# A minibinder on the sigma factor 54 core-binding domain

The starting design was a 66-residue minibinder that laid its first strand and a helix against the core-binding domain of RNA polymerase sigma factor 54 from Rhizobacter sp. Root404.

Target sequence: MHAHLRAQAERLPLPEAERTLVGTIIDALDDDGYFRQDLADVAARAGLDLERDYFELNTALRLVQSLQPAGVGARTLAESALLQMRRRVRGAAARRASPGSTRDPR

Starting binder: SVYLNEIYFEQKGELRRYRFYLYEDNTIEPAPGSDMSPEIEEIIREAVKAVGGNPEDIVDPDELVN

Structure prediction before any mutation:
């Protein structure tokens, strides 16, 4: 699981600081790919402070949740299902709105 | 309208796929061959309900269940 997620993260066009945070989140996942640790504990192990760095850490978690397989990085099965359903809704809306029409005239 | 949907859960090192029909009124029905337990079915029903309500306004799910 972890090596697969790291390979995907390496292909993302991320600033190095954000890439480091994504790696920290991936390392915190359990063997099934769920995020069962406290975000504050993860921050502390990385030398960060959750109050100060919350936005960056939460953004990194959401980026991990965008990876494959669907629902990876979720804290519960319920969150996994929600993430998968939200991604499908957003994908359908983007296709219907012709996502290339504003930046791709074809 | 009815849409065939699928959800995946990694559970105990096994990737489980659950397929279901999603109807316009946001109800679901397990698809043929889907071995969906009542617990999994309820989880999927709640997720569909949450997305159908207002996906942009959904806050941390933990706070919703507190």
């Amino acid at each position: 699981m972890h090596a697969h997620l790291r390979a995907q993260a390496e292909r993302l066009p991320l600033p190095e600081a954000e890439r480091t945070l994504v790696g920290t989140i991936i390392d915190a996942l359990d063997d099934d790919g769920y995020f069962r640790q406290d975000l504050a504990d993860v921050a502390a192990r990385a030398g960060l402070d959750l109050e100060r760095d919350y936005f960056e850490l939460n953004t990194a978690l959401r980026l991990v949740q965008s990876l494959q397989p669907a629902g990876v990085g979720a804290r519960t099965l319920a969150e996994s299902a929600l993430l998968q359903m939200r991604r499908r809704v957003r994908g359908a809306a983007a296709r219907r709105a012709s996502p290339g029409s504003t930046r791709d005239p074809r | 309208s009815v849409y065939l949907n699928e959800i995946y859960f990694e559970q105990k090192g096994e990737l489980r796929r659950y397929r279901f029909y999603l109807y316009e009124d946001n109800t679901i029905e397990p698809a043929p061959g889907s071995d969906m337990s009542p617990e999994i079915e309820e989880i999927i029903r709640e997720a569909v309900k949450a997305v159908g309500g207002n996906p942009e306004d959904i806050v941390d799910p933990d706070e919703l269940v507190n």

Binder residues I7, F9, I43, A47 and V51 covered a largely nonpolar helical surface between target L77 and V89. The first strand and adjoining loop made backbone hydrogen bonds to target D32, Y34 and Q84, and binder N5 hydrogen-bonded to target R88.

All structures and outcomes here were computed, and none was tested experimentally. Each step made one or two swaps in the incumbent, the best binder up to that point.

## The acidic patch and the binder's surface

Step 1, E10R, increased predicted affinity and became the incumbent. The strand glutamate had held its negative charge close to target D32. Arginine kept the packing on target M1 and D32 and the backbone hydrogen bond to Y34 in a shifted pose, so relief of repulsion was the likely benefit.

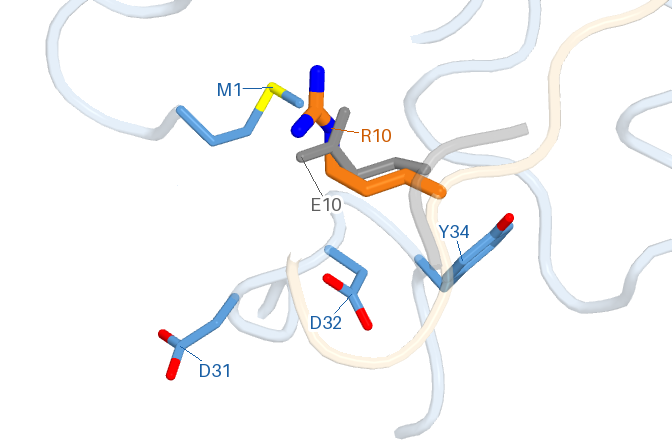
E10R beside target M1, D31, D32 and Y34, with the old side chain gray, the new one orange and target residues blue. Dashes in these pictures mark polar contacts in a single prediction; the text goes by what most predictions agree on, which may be fewer bonds.

Step 2 paired E41M with D60K, and predicted affinity rose again, so both were kept. Neither the helix position nor the loop position touched the target steadily, before or after. The pose moved and binder I58 gained a backbone hydrogen bond to target R88, suggesting an indirect effect that could not be assigned to either swap.

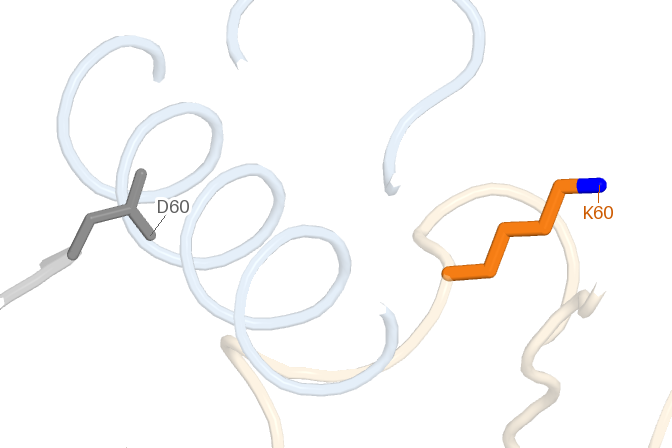
D60K, with the old binder overlaid on the new pose and no target residue near enough to draw.

## The helix face and the strand edge

In step 3, I43M decreased predicted affinity. Both side chains rested on target L77 and A78, so the contacts left the loss unexplained. The stiffer, branched isoleucine may have fitted better.

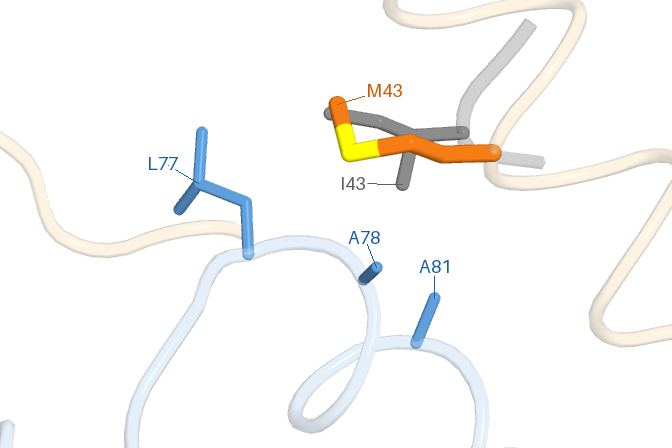
I43M with target L77, A78 and A81.

Predicted affinity also fell with E6Q in step 4. The strand's backbone hydrogen bond to target R88 survived, but the pose shifted and binder I58 lost its hold on target M85 and R88. A negative charge may have suited this arginine-rich region.

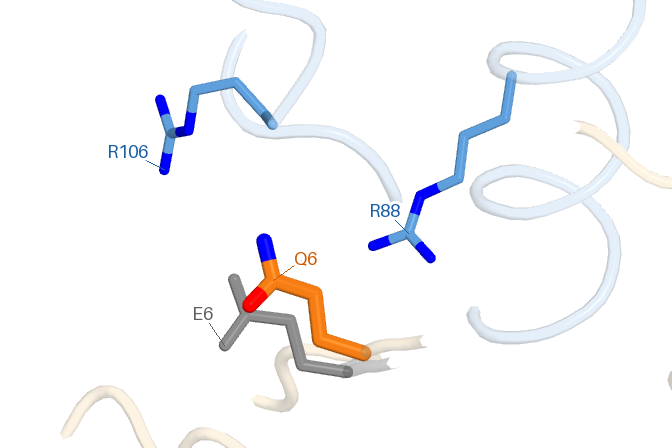
E6Q with target R88 and R106.

Step 5 combined K12Y and A47V, lowering predicted affinity. Loop position 12 kept its backbone hydrogen bond to target D32 but gave up a positive charge nearby. Valine added target A78 to alanine's contacts with A81, L82 and M85, though its branching may have suited the helix poorly. Either swap could have been responsible.

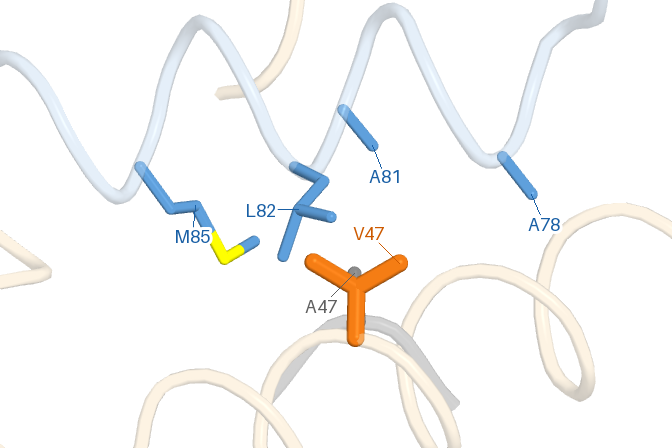
A47V with target A78, A81, L82 and M85.

With N5E, step 6 decreased predicted affinity. The strand exchanged a hydrogen bond to target R88 for a salt bridge with R103. In the altered pose, binder A47 left target L82 and M85, and binder D57 left target A92, losses that apparently outweighed the new ion pair.

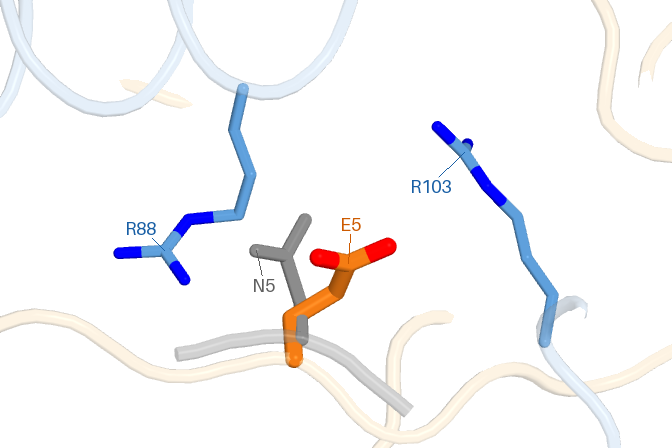
N5E with target R88 and R103, the old binder overlaid on the new pose.

## The loops and their neighbors

Step 7, G13P with I58Q, brought a large decrease in predicted affinity. Proline, which has no amide hydrogen and restricts the backbone, lost glycine's hydrogen bond to target D32. Polar glutamine lost isoleucine's packing on target M85 and its backbone bond to R88. The pose shifted, binder A47 and V48 also left target M85, and either loop change could have done the damage.

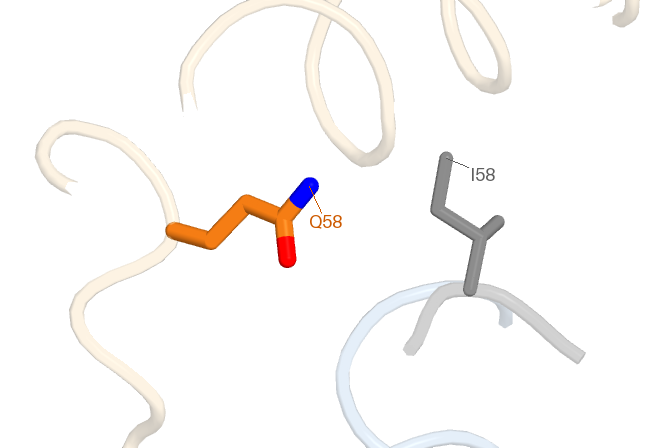
I58Q, with the old binder superposed on the new pose and no target residue within drawing range.

R10F and A47V together reduced predicted affinity in step 8. Phenylalanine preserved the contacts with target M1, D32 and Y34 but offered the acidic patch no positive charge. Valine again reached target A78, and binder I7 and F20 settled on target M85. The extra packing did not make a better design, although neither swap was isolated.

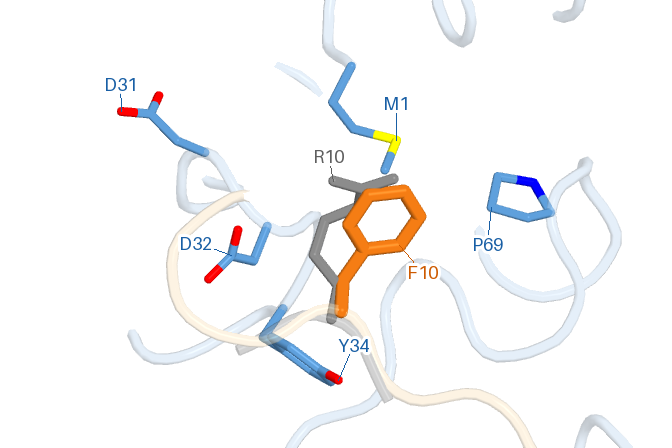
R10F with target M1, D31, D32, Y34 and P69.

Step 9 tried V51T, and predicted affinity dropped. Valine on the helix had grazed target L82, M85, R86 and V89, whereas threonine packed on M85 alone. The pose changed, and binder A47 and I58 came off target M85. A hydroxyl was probably a poor match for this greasy surface.

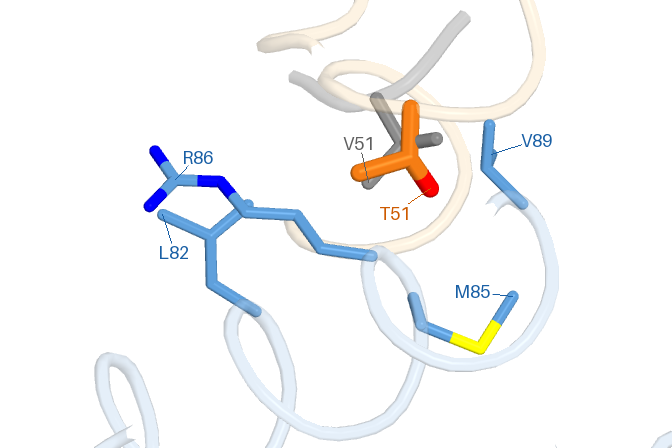
V51T with target L82, M85, R86 and V89.

Predicted affinity was essentially unchanged by Q11E and E14K in step 10, and the incumbent stayed. Strand position 11 still brushed target D32 but no longer L77, while the lysine on the second strand only just reached D32. These contacts seemed too peripheral to matter, unless the opposing charge changes cancelled.

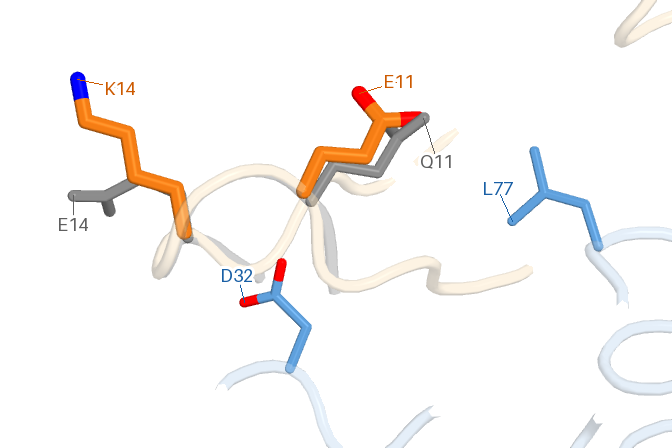
Q11E and E14K with target D32 and L77.

Step 11, Y8S with V59E, decreased predicted affinity. Serine retained the strand's backbone hydrogen bond to target Q84. Loop position 59 went from skimming target R88 to packing on A92 and R95, but as the pose shifted, binder A47 lost target L82 and M85, and binder D57 lost target A92. The trade appeared unfavorable, whichever swap drove it.

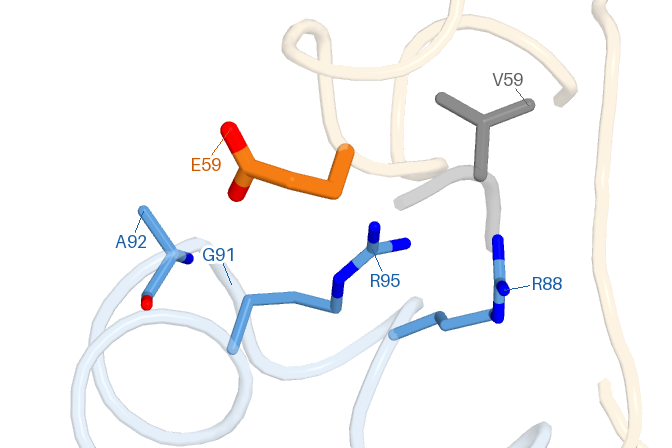
V59E with target R88, G91, A92 and R95, the old binder overlaid on the new pose.

In step 12, R10V and V65L lowered predicted affinity. Valine kept arginine's contacts with target M1, D32 and Y34, and position 65, near the binder's end, made no lasting contact in either form. Loss of the positive charge was a plausible, unisolated cause.

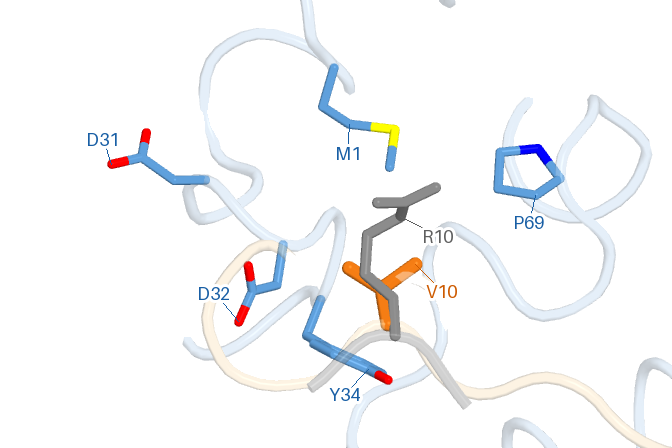
R10V with target M1, D31, D32, Y34 and P69.

## The tail loop on the target helix

Step 13 joined Q11V to I58L and increased predicted affinity, giving a new incumbent. Valine only brushed target D32, while leucine preserved the packing on M85 and the backbone bond to R88. Binder K60 now lay against target R88, although binder A47 and V48 eased off target M85. A better-seated loop or valine's preference for strands could have explained the gain.

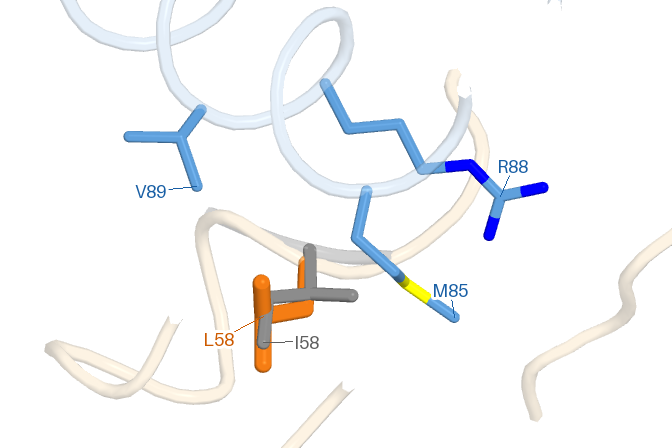
I58L with target M85, R88 and V89.

Predicted affinity fell sharply in step 14, with D57W and K60I. Tryptophan packed on target V89 but gave up aspartate's contact with A92 and salt bridge to R96. Isoleucine lost lysine's contact with target R88, and in the new pose binder L58 let go of target M85 and R88. Together the swaps seemed to unseat the loop.

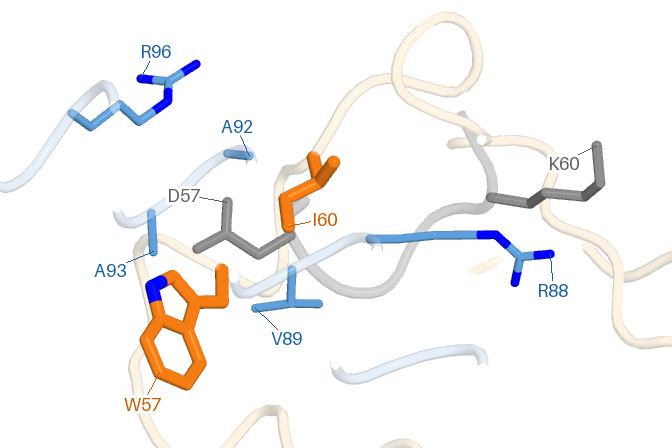
D57W and K60I with target R88, V89, A92, A93 and R96.

Step 15, I40F with K60D, also produced a large decrease in predicted affinity. Phenylalanine turned the helix's faint contact with target L77 into packing, but aspartate made no steady contact, despite having the opposite charge to target R88. The pose moved, separating binder D57 from target A92 and R96, and binder V51 from target M85. Added bulk or a disturbed loop could each have been the cause.

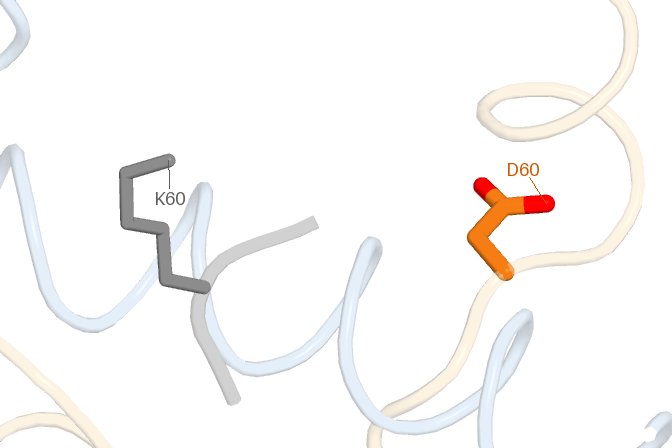
K60D, with the old binder laid over the new pose and no target residue close enough to show.

## The first strand and the nonpolar core

R10A and G13F decreased predicted affinity in step 16. Both backbone hydrogen bonds remained, alanine packed on target D32 and Y34 but lost M1, and phenylalanine reached D31. Like the other uncharged replacements for binder R10, this one had a partner swap, so the case for arginine was consistent but indirect.

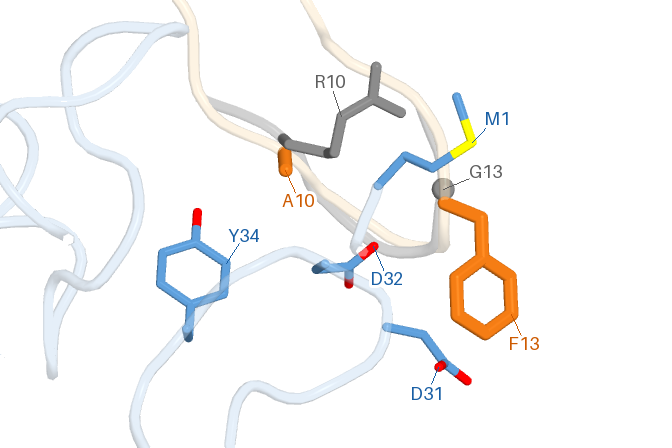
R10A and G13F with target M1, D31, D32 and Y34.

Step 17 combined Y8I with F20V, and predicted affinity decreased steeply. Isoleucine kept the backbone hydrogen bond to target Q84, while the smaller valine on the second strand lost phenylalanine's light contact with M85. The pose shifted and binder L58 lost its bond to target R88. The missing ring may have supported the binder's own core.

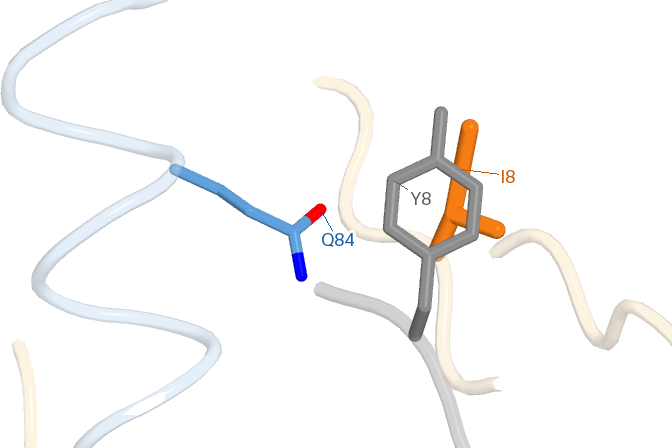
Y8I with target Q84, the old binder overlaid on the new pose.

Step 18 paired Y8I with V48I and raised predicted affinity, so both were kept. The bond to target Q84 persisted, and the longer side chain at helix position 48 packed on target M85, which valine had only grazed. Binder V51 gained target R86 and binder L58 gained target V89, while binder A47 lost target L82. Fuller packing probably helped, though V48I was never tried alone. The result also pointed to F20V as the likelier liability in step 17.

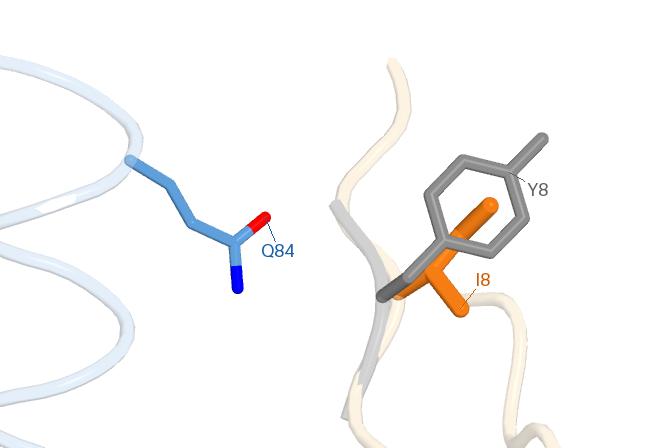
Y8I with target Q84.

## The assembled interface

The design from step 18 was the best overall, carrying Y8I, E10R, Q11V, E41M, V48I, I58L and D60K. Its predicted affinity was far higher than the starting design's, and its interface was modelled with confidence, including a salt bridge from binder R10 to target D32.

Final binder: SVYLNEIIFRVKGELRRYRFYLYEDNTIEPAPGSDMSPEIMEIIREAIKAVGGNPEDLVKPDELVN

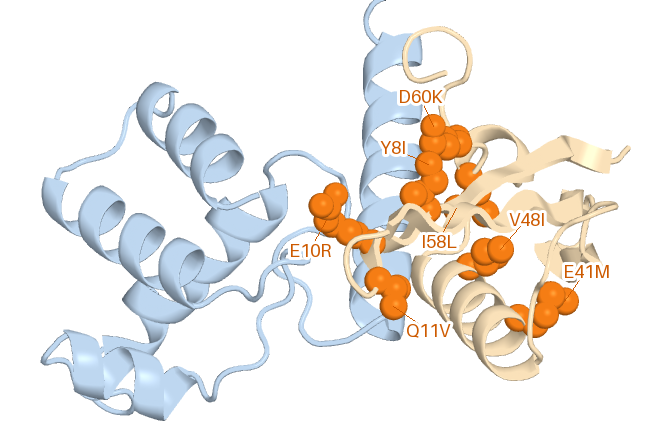
The final complex, with the target pale blue, the binder pale orange and the changed side chains as orange spheres.

## What the target asked of a binder

The predictions favored nonpolar cover from target L77 to V89, supplied by binder I7, F9, I43, a small A47, I48, V51 and L58, with much of it gathered around target M85. Backbone hydrogen bonds from binder positions 6, 8, 10, 12, 13 and 58 tied down target D32, Y34, Q84 and R88. Among polar side chains, they favored binder R10 at target D32, binder D57 at target R96, and binder N5, E6 and K60 near target R88.

They disfavored an acid at binder position 5 or 10, methionine at 43, and threonine at 51. Paired swaps also cautioned against proline at 13, a smaller residue at 20, valine at 47, a polar residue at 58, and replacing D57 or K60. New contacts did not pay in these predictions when they came at the cost of the tail loop's hold on the target helix.